Interviewer: The target is an AprI/Inh family metalloprotease inhibitor from Microvirga: MISKDDPGPPAPSAGPAHESPPGVFTAPKRASSFAGSWRATDSKGVSCTIHLSSVSSLDLYKASISKCASESLRNVNTWSFSPDRIVLFSRGSEIAQLSGTEASLRGTLGTSGLALTMTR

The starting minibinder is: SLRRRMREIRRFLRTLPRRDRREFFRHLRILLKMMNPGVPDNGEYSDEDQGDIYFIYRRFRRLYYRRLRRAAQ

Modelled complex:
């Protein structure tokens, strides 16, 4: 008996052959790559938890704050993304700019100039 | 001034086709709530909320003209 067609490629693998994703892809970063919960700490050790949402309007994304000791970060409510930078806002006022990776962002608080780190 | 900024927004909106004006107000409603969950539903905006409206207007205008430029290319 001879098959007329090869089956299409199998579904993505599972099990021990469930290897990590293929090698590094250099696709452009997206805002969704940075969405999720972050711990933000300034150079004085003051910290907040910042949740960056991928819910958006006019390329401006929702953010929310919890467990926050920082007066300047407490009121962050939105954020924006560009290929190399994240900006945190409170009611349209820039609070911080950060850059880095999907696990570690560094930047400064616009009001004080203090260094700011976001990790997860 | 805030009055001059609100006049600027109204002037801009008068130039928009009806569909684009509706799009602006849709974004405005969403973003005002994001920036201030307590924003009143009745349109009696505080000075701070009016500042948010002006910020949203500038973002919309920038993206809108960018869209028009691309369509003309």

Designer: All structures and binding effects here are computed, not measured, however believable they seem.

Interviewer: The first candidate makes the binder edits H27A and E48N. What do the old residues touch?

Designer: H27, on helix 2, hydrogen-bonds to target S57 and rests against L58; E48, on helix 3, forms a salt bridge with target R91. Predicted affinity decreases. Alanine keeps only the L58 contact, and asparagine hardly reaches R91. Either lost polar interaction could be responsible.

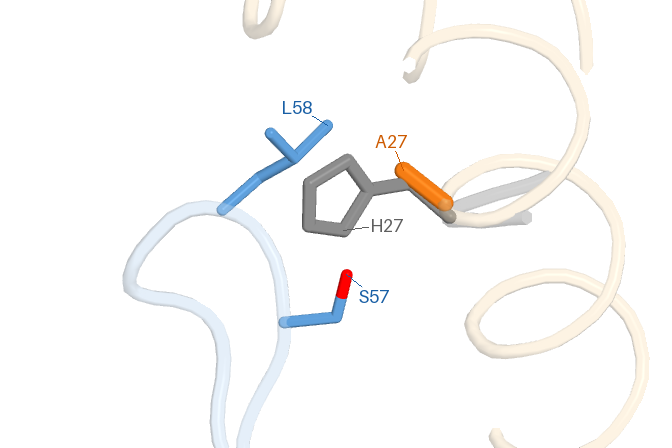
H27A beside target S57 and L58, with the old side chain gray, the new one orange and target residues blue. The close-ups each come from a single predicted structure, whose polar contacts are dashed; the description keeps to bonds found in a majority of the models.

Interviewer: What about H27Q alone?

Designer: Replacing that histidine beside target S57 and L58 decreases predicted affinity. Glutamine keeps both interactions, so contacts don't explain it; perhaps the rigid ring fits better.

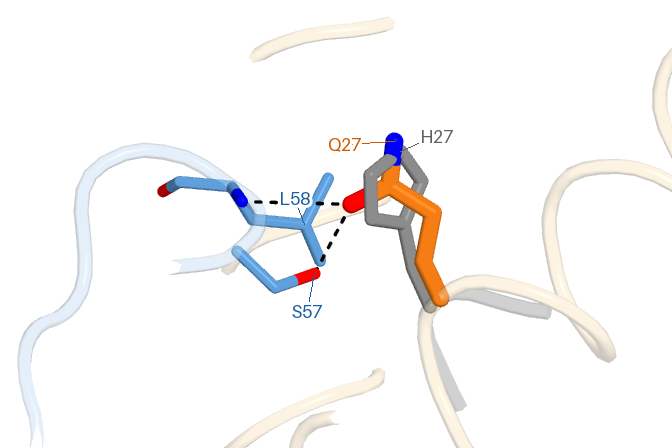
H27Q with target S57 and L58.

Interviewer: And L63K, on helix 3?

Designer: L63 lies against target L58. Predicted affinity is essentially unchanged. Lysine retains that contact and adds a salt bridge to target D59, whose benefit may be offset by giving up water. The template, our best design so far, remains the starting sequence.

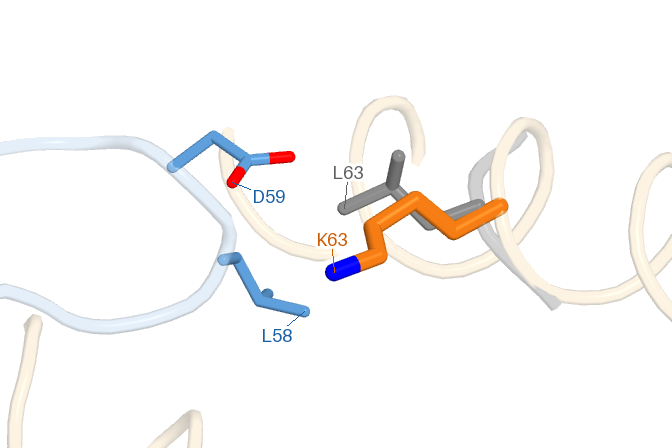
L63K with target L58 and D59.

Interviewer: How does L31M fare with F55D?

Designer: L31, on helix 2, touches target S57, L58 and L60; F55, on helix 3, covers target L60, F89 and G92. The pair decreases predicted affinity. Methionine keeps leucine's partners, but aspartate only grazes R91 and G92, and other contacts go too. I suspect the lost aromatic cover on a hydrophobic patch, though neither edit is isolated.

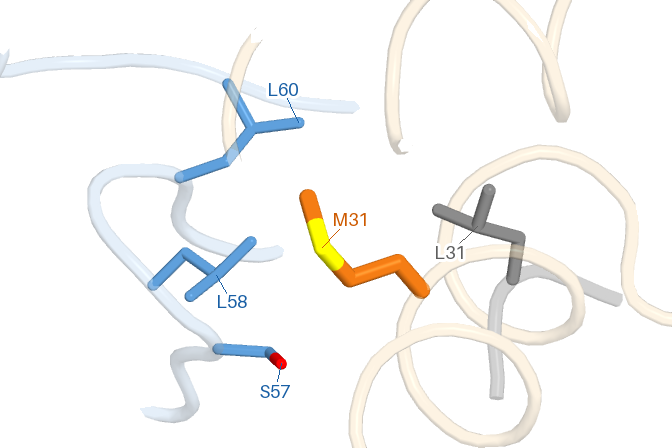
L31M with target S57, L58 and L60.

Interviewer: Suppose F60M accompanies L63I.

Designer: Both original helix 3 residues lean on target L58. Predicted affinity decreases sharply. Both replacements still reach L58, but binder M34 loses target V55 and S56. Side-chain shape may matter for seating the helices.

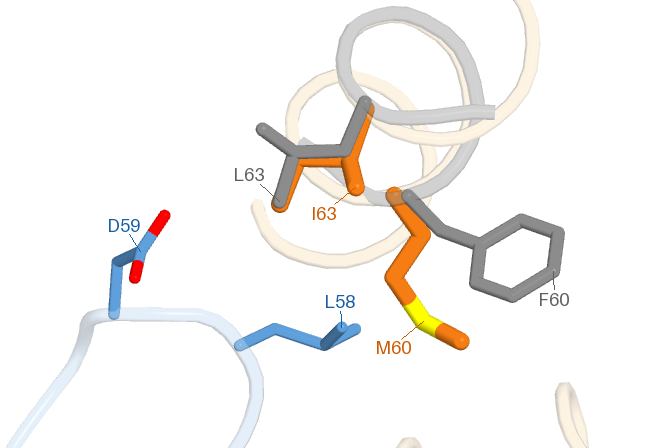
L63I and F60M near target L58 and D59, with the old binder overlaid on the new pose.

Interviewer: What does I30V do?

Designer: I30, on helix 2, touches target S57. Predicted affinity holds steady, and the template stays. Valine makes the same contact, so the extra carbon seems dispensable.

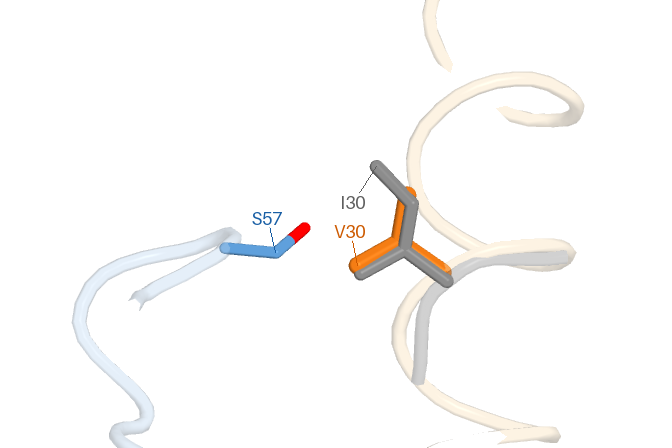
I30V with target S57.

Interviewer: Next come F25Y and D52S.

Designer: F25, on helix 2, has no lasting target contact; D52, on helix 3, sits against target R91 in a salt bridge. Predicted affinity increases, making this the template. Tyrosine also stays off the target, while serine hydrogen-bonds to R91. With binder E48 and D49 nearby, another acid may be unnecessary, but credit belongs to the pair.

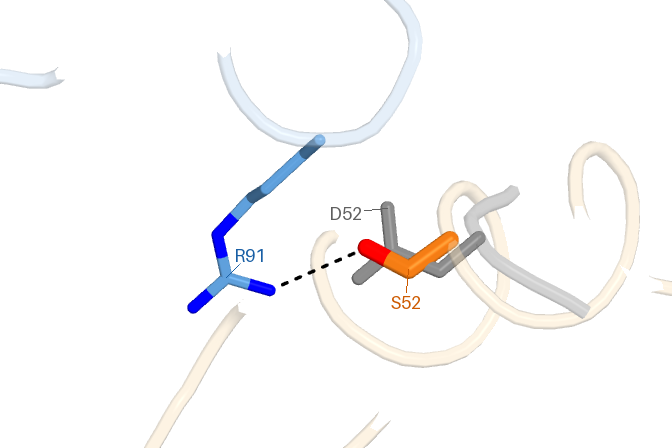
D52S with target R91.

Interviewer: From there, M35L?

Designer: M35, on helix 2, touches target N77 and R91, with a backbone hydrogen bond to N77. There is a large decrease in predicted affinity. Leucine has backbone bonds to both, but its packing moves to T78, the binder repositions, and M34 trades target V55, S56 and T78 for Y61. A branched side chain probably fits poorly where flexible methionine lies.

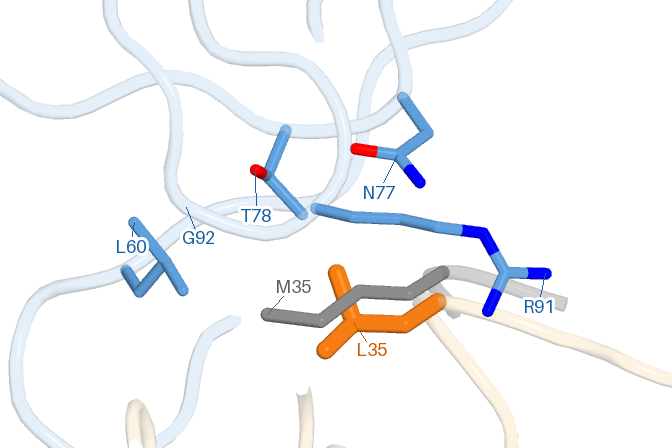
M35L with target L60, N77, T78, R91 and G92.

Interviewer: How about H27N with S52R?

Designer: H27 contacts target S57 and L58, and S52 hydrogen-bonds to target R91. Together the edits decrease predicted affinity greatly. Asparagine preserves histidine's contacts, but arginine puts positive charge beside R91, and binder M35 loses its bond to N77. Repulsion is plausible, though H27N may contribute.

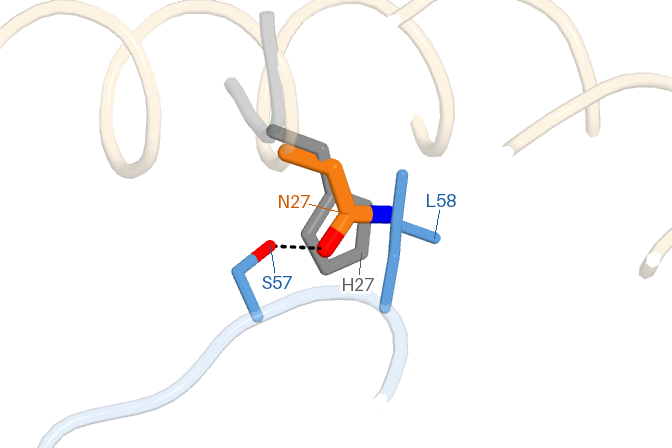
H27N with target S57 and L58.

Interviewer: And M34N with R66N?

Designer: M34, on helix 2, spans target V55, S56, K62 and T78; R66, on helix 3, has no consistent partner. Predicted affinity decreases steeply. N34 reaches only K62, and N66 remains unengaged. Losing methionine's broad nonpolar coverage is the likelier cause.

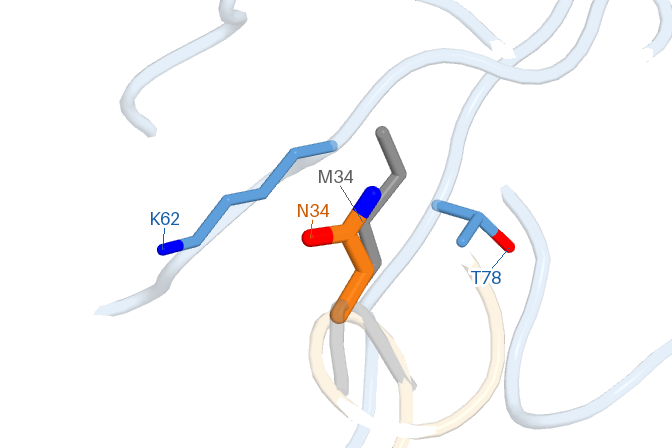
M34N near target K62 and T78, with the old binder overlaid on the new pose.

Interviewer: What happens with L31N and M35Q?

Designer: L31 meets target S57, L58 and L60, while M35 meets N77 and R91. This candidate decreases predicted affinity. Glutamine keeps methionine's contacts, and asparagine exchanges packing for hydrogen bonds to S57. Despite new salt bridges to target D59, partly burying polar groups may cost too much.

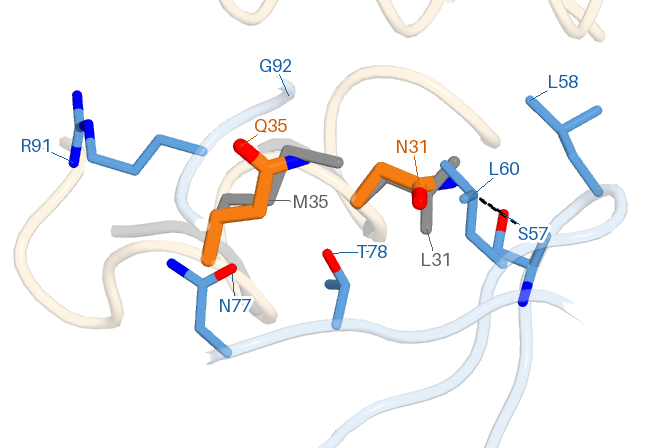
M35Q and L31N near target S57, L58, L60, N77 and R91, with the old binder overlaid on the new pose.

Interviewer: And L31A by itself?

Designer: It removes the same leucine from target S57, L58 and L60. Predicted affinity increases, and this becomes the template. Alanine merely brushes S57, but binder H27 gains a backbone bond to S57 and M34 reaches target L60 and Y61. Binder R59 loses its bonds to the target backbone. A small residue may let helix 2 settle more snugly.

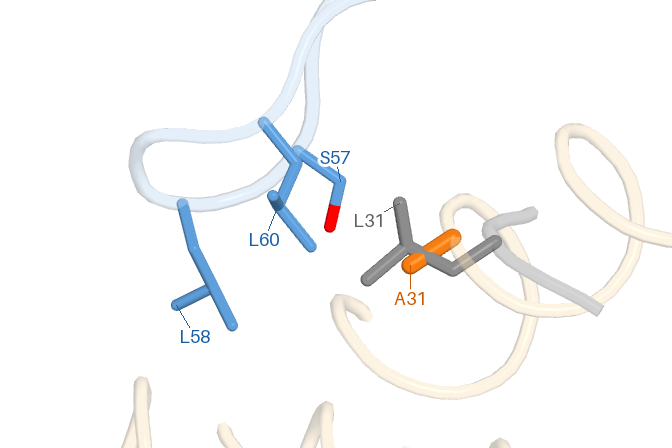
L31A with target S57, L58 and L60.

Interviewer: What does R59Q do to that template?

Designer: Binder R59, on helix 3, now lies along target D59 and L60, salt-bridging to D59. The edit decreases predicted affinity. Glutamine bonds to the target L58 backbone and touches L58 and L60, while the binder shifts and its R66 pairs with D59. That apparently cannot replace the original charge pair.

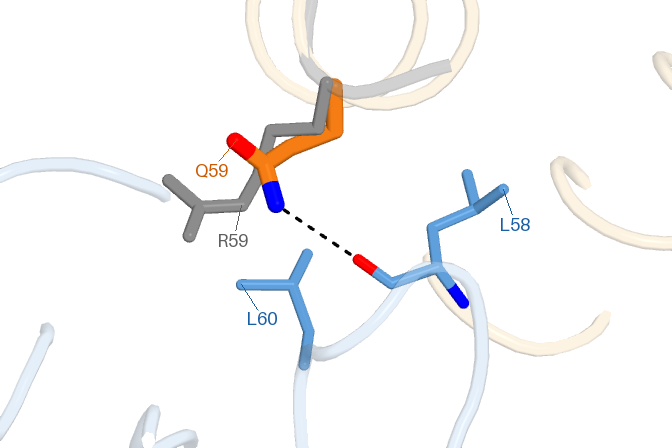
R59Q near target L58 and L60, with the old binder overlaid on the new pose.

Interviewer: Consider E48W with S52Q.

Designer: E48 rests on target R91 in a salt bridge; S52 now scarcely touches it. Predicted affinity decreases substantially. Tryptophan finds no stable partner, glutamine lies against R91, and binder N36 loses that arginine. The missing acid or added bulk could be responsible.

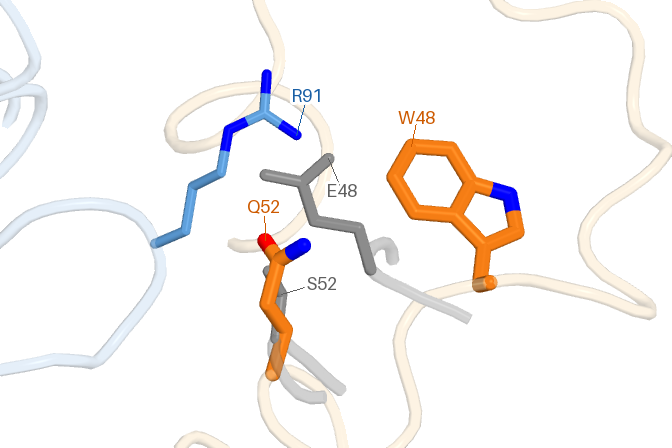
S52Q and E48W with target R91.

Interviewer: And the binder's R58Q?

Designer: This helix 3 arginine has no persistent target contact. Predicted affinity stays about level, so the template stands. Glutamine makes none either, suggesting a tolerant position.

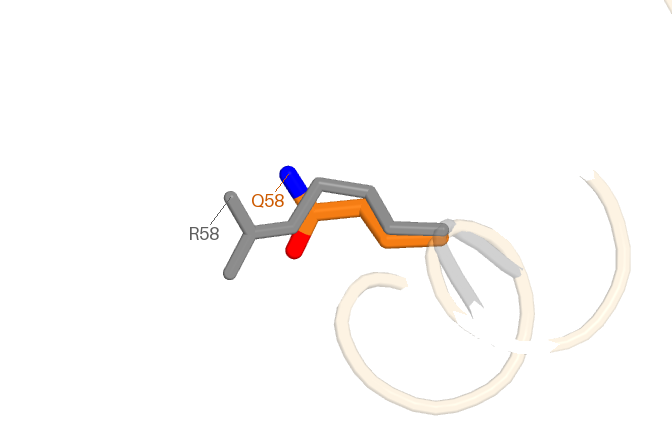
R58Q, with no target residue close enough to draw.

Interviewer: What about E48D with R59M?

Designer: Binder E48 and R59 form salt bridges with target R91 and D59, respectively. The decrease in predicted affinity is large. The shorter aspartate hardly reaches R91; methionine touches target L58, D59 and L60 but carries no charge. Losing both bridges probably matters, in unknown proportions.

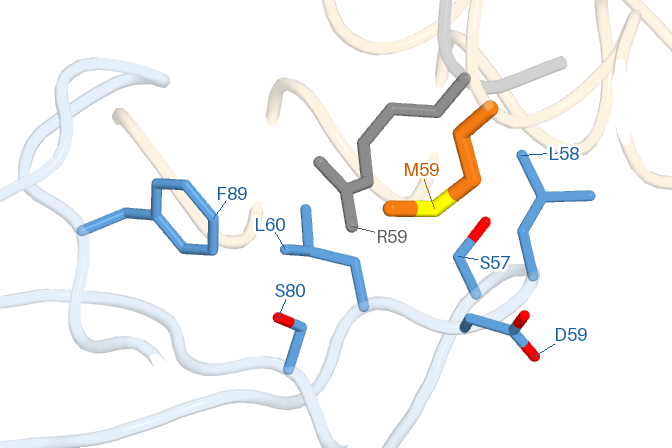
R59M with target S57, L58, D59, L60, S80 and F89.

Interviewer: Which design comes out best?

Designer: The one carrying F25Y, L31A and D52S, with a confidently modelled interface and far higher predicted affinity than the start: SLRRRMREIRRFLRTLPRRDRREFYRHLRIALKMMNPGVPDNGEYSDEDQGSIYFIYRRFRRLYYRRLRRAAQ

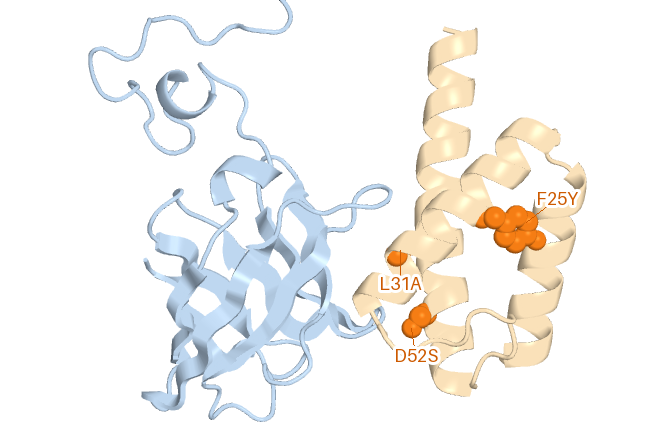
The final complex, with the target pale blue, the binder pale orange and side chains differing from the start as orange spheres.

Interviewer: What does this target want from a binder?

Designer: On helix 2, the predictions favor histidine at 27 against the target's S57–L58 loop, a small alanine at 31, and methionines at 34 and 35 reaching the strands around target K62, N77 and T78. On helix 3, they favor arginine at 59 facing target D59. Less certainly, since these edits come in pairs, they favor phenylalanine at 55 over target L60 and F89, phenylalanine at 60 against target L58, and glutamate at 48 with serine at 52 near target R91, which binder D49 also engages.

They argue against leucine at 35 and, more tentatively, against short polar residues at 34 or 55 and positive charge or bulk beside R91. Added contacts alone are no assurance of higher predicted affinity.